Scientist: The target is the LPS export ABC transporter periplasmic protein LptC, from Cytophagales.

Target sequence: MWGCAREEKKPFQRYEGPQEEIFDVGVKYSEKGKVNVEMTTPVQLRYLNGDKVFPDSVNIVFYDSLGTQITTVRSDSGRYDNAKNIYVVTGNVIVVSILKQEYLYTSELNWNPVTRKVYNDKPNRIVRKRTSDVINGTGLDARQDFSEMSLRKVTGIVTMQ

Starting antibody Fv, with heavy (HC) and light (LC) chains each numbered sequentially: VH: QVQLVESGGGSVQPGRSLRLSCEASGFIFFIEDMHWVRQPPGKGLEWVSSIRFLDGSTAYADSVKGRFTISRDNARNSLYLQMNSLRLEDTAFYYCAKPKFPSKKPDLRLQYWGQGTLVTVSS VL: QSVLTQPPSASGTPGQRVTISCSGSSSNIGSYYVYWYQQLPGTAPKLLIYRNNRRPSGVPDRFSGSRSGTSASLAISGLRSEDEADYYCAAQDSSLGGKLVFGTGTKVTVL

Folding the sequences together gives this model.
Amino acid sequence: MWGCAREEKKPFQRYEGPQEEIFDVGVKYSEKGKVNVEMTTPVQLRYLNGDKVFPDSVNIVFYDSLGTQITTVRSDSGRYDNAKNIYVVTGNVIVVSILKQEYLYTSELNWNPVTRKVYNDKPNRIVRKRTSDVINGTGLDARQDFSEMSLRKVTGIVTMQ
Amino acid sequence: QVQLVESGGGSVQPGRSLRLSCEASGFIFFIEDMHWVRQPPGKGLEWVSSIRFLDGSTAYADSVKGRFTISRDNARNSLYLQMNSLRLEDTAFYYCAKPKFPSKKPDLRLQYWGQGTLVTVSS
Amino acid sequence: QSVLTQPPSASGTPGQRVTISCSGSSSNIGSYYVYWYQQLPGTAPKLLIYRNNRRPSGVPDRFSGSRSGTSASLAISGLRSEDEADYYCAAQDSSLGGKLVFGTGTKVTVL
């Protein structure tokens, strides 16, 4: 838009269009009667097999038991694989762990709301504001609230001064 | 709980400069696109300027291009508008505004607005 | 000059339906989504309608939007005294590089 061409990215559809378009979608996941995860997106395309595509942004908020936001995730787009019950968020993925003051940058995250795990096989860049550490690594395994997180292959650690 | 608070307005003579500030709270500022919109007293709304979080790119209305500069300080959760070479027609309330979602495509659904700060340019 | 043109005023009595037109061109309303903003006296604008006809959470369903060709319309059914405000349409405009353009504004008076 400012500086970009007018053309919008079209929905992902080949040979079969979506069955439904829904705008301003919210999905809430609850445990013991309290919302612990909220996912929002401006546009959802639902397909016949139950798969979903989110061609516009995806925003996810994780809450603690008191209703306090503890972690947020944003991406440029995403999808839901109905057969696997997995969300995949893609493009400029940014995770903010509010209490840890940690930021994670990557190209893709997989989120399974049933197992409450987040993972990828992509390069990850972690910025720790408290120590000014920048950690690069490939392959991420985490709990959905990012209380536990590991990189399978650390490829670099730098302390910024 | 989203709050946007503008400041820095005032009365100045033509040709002078002012710097407007917008202090943000209640959301994660560094991942948000931010906008300035103005409204001359008793008149309509006019978009002024925008800044993208993804690449830092900026855009300006033709009426202010070359005179106004939008910038941000993510450490202070602050958005700025430097207004140089002010003209009578720049007299307006200036609002900062943002969309609901941080998006790859510019999202011009300006859901959240500040209260505005008045800039008066008169001789 | 790319301008979204609205009538300067509209009025009705409580309970009536009021409509506000927004006339544009193929470079704006004909190609881009339409937004509507409500501005109560002495306050900042509030987003009322996006994507031509969608309401943000918290906006009553008596507000509705539509788009046809290069024109858009906002309807307020069941008019209430608190609806007395200025209303602005908005859209991007390709002749301005996709920049946002607001309409000229309509003052709604509740009689």

All structures and binding effects here are predictions from computer models, not measurements.

Scientist: The first step is HC I28T/F30E. What do the original residues touch?

Colleague: Both sit in CDR-H1, with I28 against target T72 and V96, and F30 against target I94, V96 and Y103. The pair is predicted to diminish binding. E30 hydrogen-bonds to target Y103 and forms a salt bridge with target K129, but leaves I94 and V96, while T28 keeps only V96. HC S103 also loses its hydrogen bond to target D56. The new polar contacts may not repay the lost hydrophobic packing.

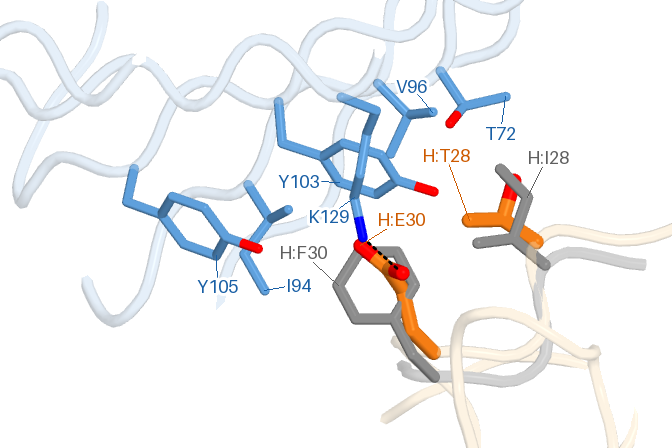
HC I28T/F30E near target T72, I94, V96, Y103 and K129, with old side chains gray, new ones orange and target residues blue. These views use one predicted model apiece and draw its polar contacts as dashes; some don't hold up in repeat predictions, and the text doesn't count them.

Scientist: What about HC K104Y, in CDR-H3?

Colleague: K104 lies against target D76. Tyrosine here is predicted to be highly damaging, and no reliable binding arrangement emerges. A flexible, positive side chain probably suits that acidic spot better than a bulky neutral ring.

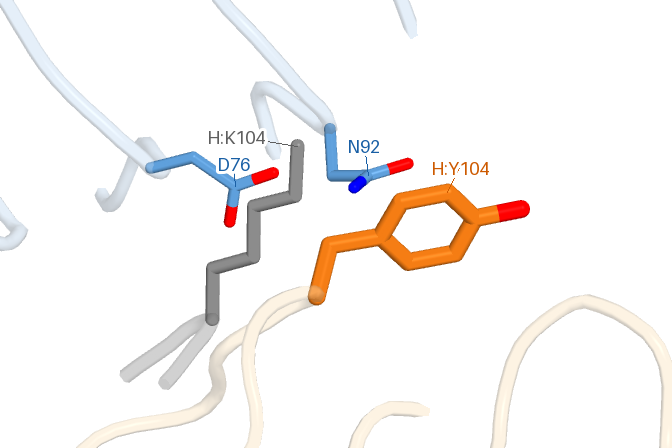
HC K104Y with target D76 and N92.

Scientist: And HC F30P with LC R54Q?

Colleague: F30 covers target I94, V96 and Y103, and R54, in CDR-L2, rests on target F23. Together the substitutions are predicted to diminish binding sharply. The complex is too uncertain to read contacts from. Proline could distort CDR-H1 and glutamine may offer F23 less surface, but their effects cannot be separated.

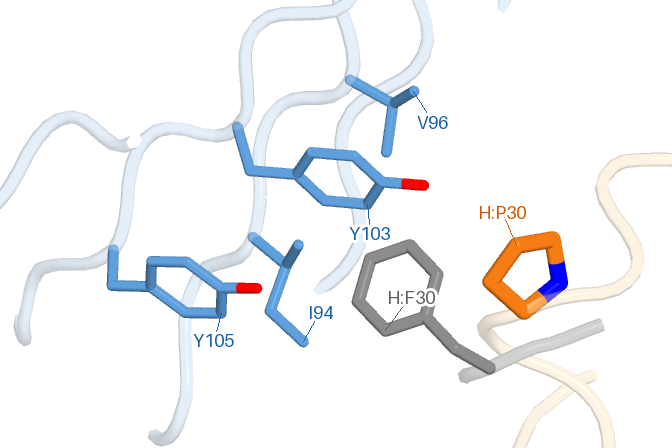
HC F30P beside target I94, V96 and Y103.

Scientist: How does LC S57D fare?

Colleague: This CDR-L2 serine has no consistent contact with the target. The substitution is predicted to be harmless. Aspartate finds no partner either, which likely explains the indifference, and the parent sequence keeps serine.

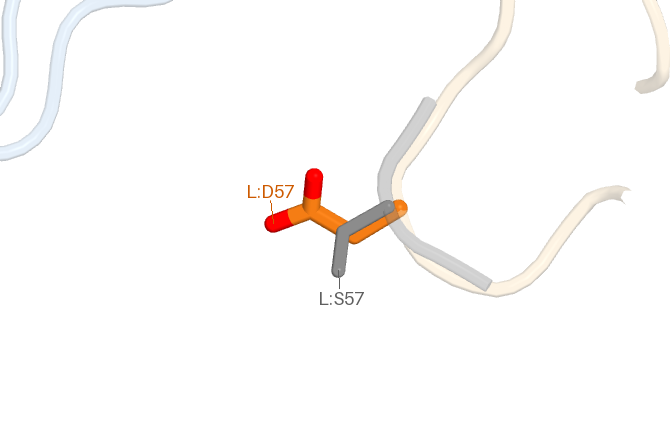
LC S57D, with no target residue close enough to draw.

Scientist: What does the same substitution do in CDR-L1, as LC S31D?

Colleague: S31 only grazes target R6. Aspartate is predicted to be tolerated, with no real gain, so it is not kept. It does form a salt bridge with R6 and a backbone hydrogen bond with target E7. Perhaps these bonds merely offset the cost of shedding water from charged groups.

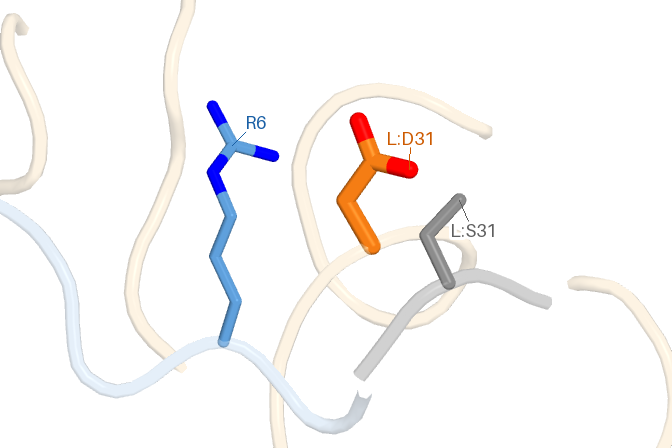
LC S31D with target R6.

Scientist: Next is HC P106K.

Colleague: P106, in CDR-H3, leans on target W2. The substitution is predicted to boost binding, and it enters the parent sequence. Lysine makes no lasting target contact, but the antibody repositions and HC F101 picks up target T41. Removing proline's backbone constraint may let the loop settle better, though the contacts alone do not show why.

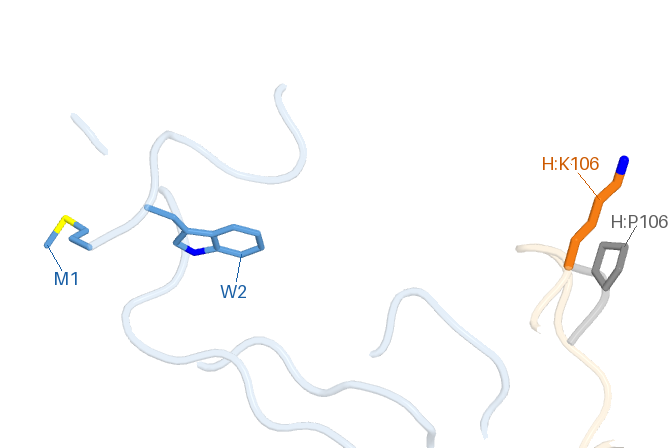
HC P106K near target M1 and W2.

Scientist: On that new parent sequence, what happens with HC D33N and LC R54Y?

Colleague: D33, in CDR-H1, has no regular target partner, while R54 lies on target F23. This combination is predicted to be advantageous, and both substitutions carry forward. N33 still makes no regular contact, and Y54 stays on F23. The binding geometry shifts, so HC P102 takes over target N59 from HC F101 and gains a backbone hydrogen bond to target R74. An aromatic ring plausibly suits F23, but removing the charge at HC 33 could matter too.

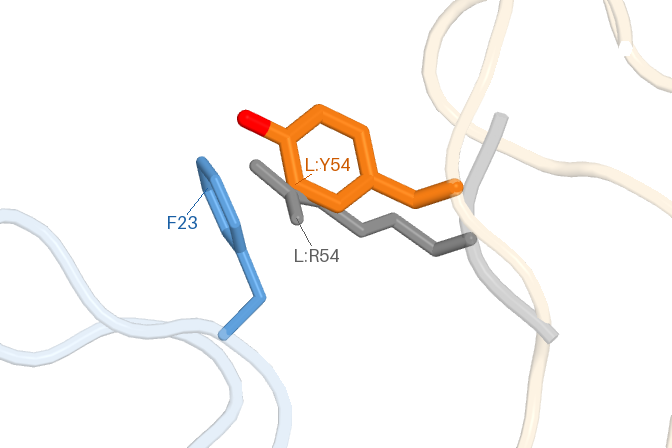
LC R54Y with target F23.

Scientist: Then comes HC F101P with LC Y33R/Y50P.

Colleague: F101 spans target T40, T41 and P42. Y33, in CDR-L1, contacts target A5, R6 and E7 and hydrogen-bonds to the R6 backbone. Y50, in the framework, touches target F23 and hydrogen-bonds to target D24. The set is predicted to be very harmful, and it yields no dependable model of the complex. Stripping away aromatic surface while adding prolines probably disrupts both packing and backbone shape, although no single substitution can be blamed.

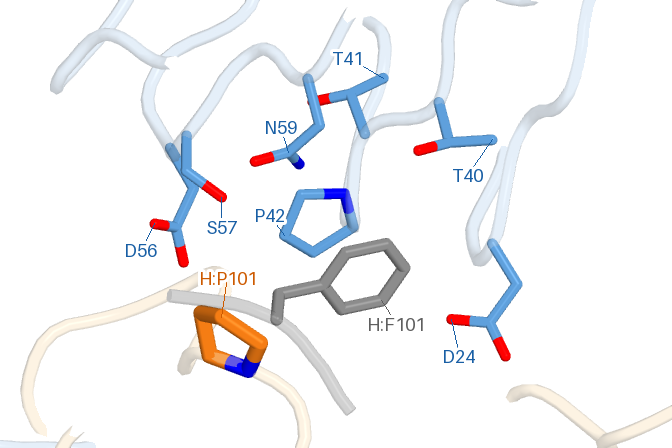
HC F101P, overlaid on the parent sequence's pose, with target D24, T40, T41, P42 and N59.

Scientist: What does LC Y35N do?

Colleague: This CDR-L1 tyrosine just brushes target A5. The model predicts that asparagine diminishes binding. N35 has no stable target contact, and the antibody moves. HC K104 gains a backbone hydrogen bond to target D56, but HC K100 loses its salt bridge with target D24, and HC P102 loses target N59 and R74. The tyrosine may act indirectly, by supporting CDR-H3.

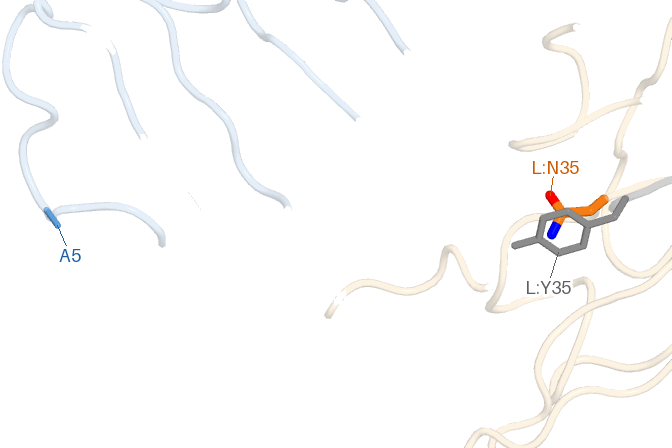
LC Y35N near target A5.

Scientist: And HC F30E on its own?

Colleague: F30 still sits on target I94, V96 and Y103. Alone, the substitution is predicted to be harmful. In a shifted complex, glutamate touches and hydrogen-bonds to Y103 but gives up I94 and V96, with no salt bridge to target K129. Uncovering those hydrophobic residues is the likely cost.

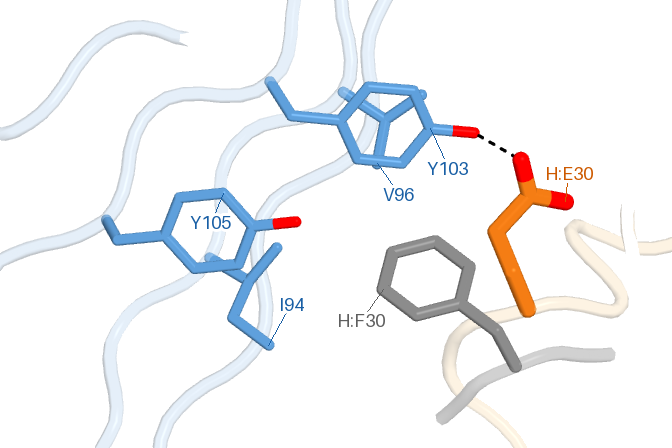
HC F30E with target I94, V96 and Y103.

Scientist: Suppose HC F30E is paired with LC G98L.

Colleague: F30 has those same partners, and G98, in CDR-L3, makes no persistent target contact. The pairing is predicted to be severely damaging. E30 bonds to target Y103 and K129, L98 stays off the target, and HC K104 loses the salt bridge it has with target D76 in the parent sequence. Since F30E alone costs less, leucine probably adds harm, perhaps by straining a loop that needs glycine's flexibility.

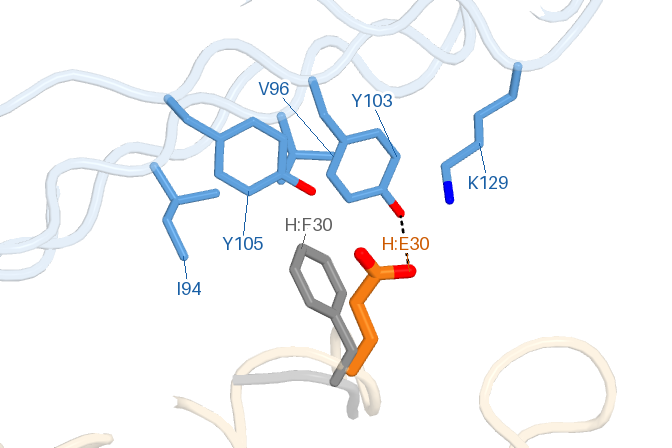
HC F30E with target I94, V96, Y103 and K129.

Scientist: Back in CDR-H3, how about HC K105P?

Colleague: K105 makes only glancing contact with target P55 and D56. Proline is predicted to diminish binding greatly. It makes no firm contact itself, and the interface rearranges. HC K104 gains a hydrogen bond to the target P55 backbone but loses its D76 salt bridge, and HC S103 loses its bond to target D56. Proline probably bends the loop away from the shape these neighbors need.

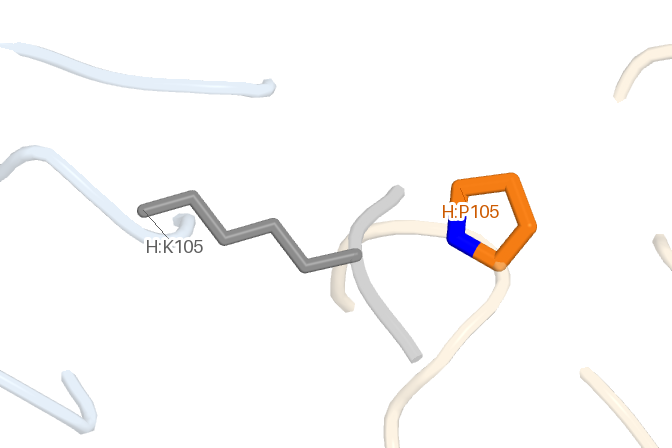
HC K105P, with the parent antibody overlaid on the new pose and no target residue close enough to draw.

Scientist: What of the reverse exchange nearby, HC P102K?

Colleague: P102 rests on target N59 and hydrogen-bonds through its backbone to target R74. Lysine is predicted to be tolerated, leaving the parent sequence unchanged. It keeps that bond and lies against R74 instead of N59, while HC I31 loses touch with R74. A bond made by the backbone can survive a new side chain, which may explain the tolerance.

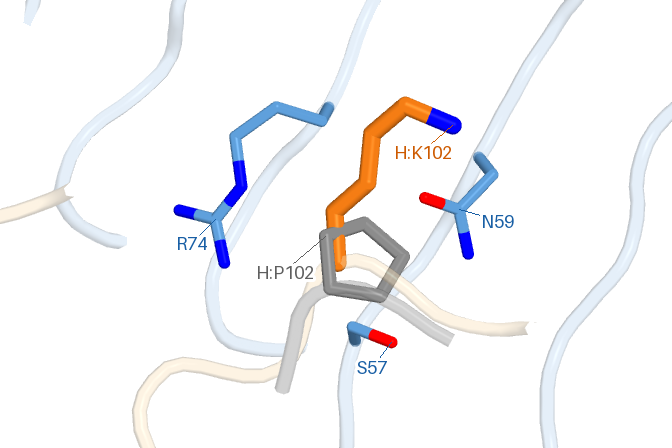
HC P102K among target S57, N59 and R74.

Scientist: Now take HC L54P/K100Q with LC Y35L.

Colleague: L54, in CDR-H2, touches target N92. K100, in CDR-H3, forms a salt bridge with target D24, and Y35 skims target A5. The prediction is that this set is very damaging. P54 keeps N92, but Q100 and L35 have no steady partners, and as the antibody shifts, HC K104 loses its salt bridge with target D76. Weaker anchoring of CDR-H3 is a plausible cause, though each substitution's share is unknown.

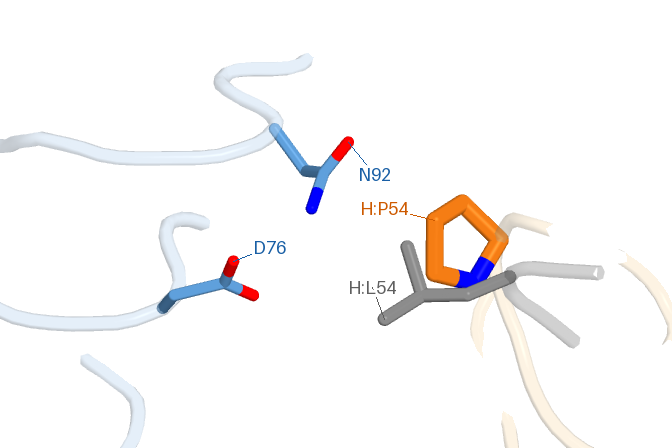
HC L54P with target D76 and N92.

Scientist: And HC I28T/F30E/D107K?

Colleague: In the current parent sequence, I28 touches target V96, F30 covers target I94, V96 and Y103, and D107, in CDR-H3, has no settled target contact. The combination is predicted to be helpful, and it becomes the parent sequence. With the antibody repositioned, T28 packs against target T72 and V96 and hydrogen-bonds to Q69 and T72. E30 retains V96 while bonding to Y103 and K129, and HC F53 covers I94. K107 stays off the target, and HC K100 loses its D24 salt bridge.

Unlike in the first step, the polar CDR-H1 pair seems to gain bonds while the hydrophobic patch stays covered. D107K may enable that, but so may the substitutions adopted in between.

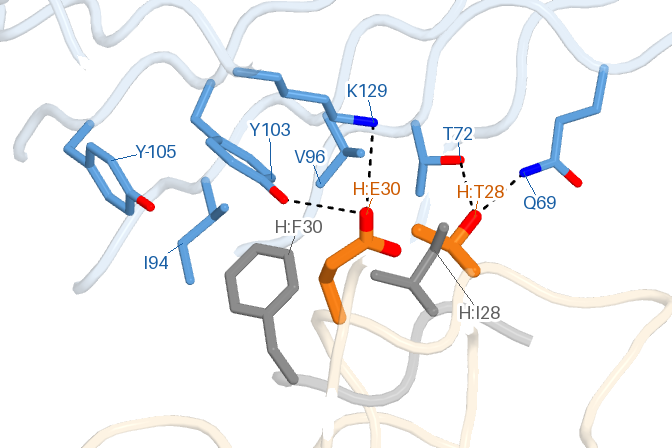
HC I28T/F30E with target Q69, T72, I94, V96, Y103 and K129.

Scientist: Which design is best overall?

Colleague: That last one, with HC I28T/F30E/D33N/P106K/D107K and LC R54Y. It is predicted to bind far better than the starting antibody, and its interface is modelled with confidence.

Final sequence: VH: QVQLVESGGGSVQPGRSLRLSCEASGFTFEIENMHWVRQPPGKGLEWVSSIRFLDGSTAYADSVKGRFTISRDNARNSLYLQMNSLRLEDTAFYYCAKPKFPSKKKKLRLQYWGQGTLVTVSS VL: QSVLTQPPSASGTPGQRVTISCSGSSSNIGSYYVYWYQQLPGTAPKLLIYRNNYRPSGVPDRFSGSRSGTSASLAISGLRSEDEADYYCAAQDSSLGGKLVFGTGTKVTVL

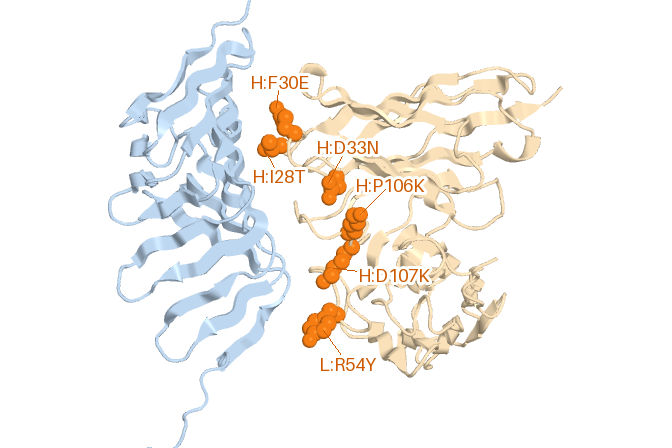
The final complex, with the target pale blue, the antibody pale orange and side chains that differ from the start as orange spheres.

Scientist: So what does this target want from a binder?

Colleague: The predictions favor a CDR-H3 with an aromatic HC F101 over target T40, T41 and P42, the HC 102 backbone bonded to target R74, HC S103 bonded to target D56, and a positive HC K104 facing target D76. LC Y50 and Y54 give target F23 aromatic partners, while LC Y50 and HC R109 bond to target D24.

The patch at target I94, V96 and Y103 favors hydrophobic cover, with HC I31 and F53 on I94. Polar HC T28 and E30 can reach target Q69, T72 and K129, but are favored only in the final combination, where that patch stays covered.

The predictions argue against tyrosine at HC 104, proline at HC 105 and glutamate alone at HC 30, and suggest keeping LC Y35 and G98 despite their scant target contact. They especially disfavor changes that break the salt bridge between HC K104 and target D76.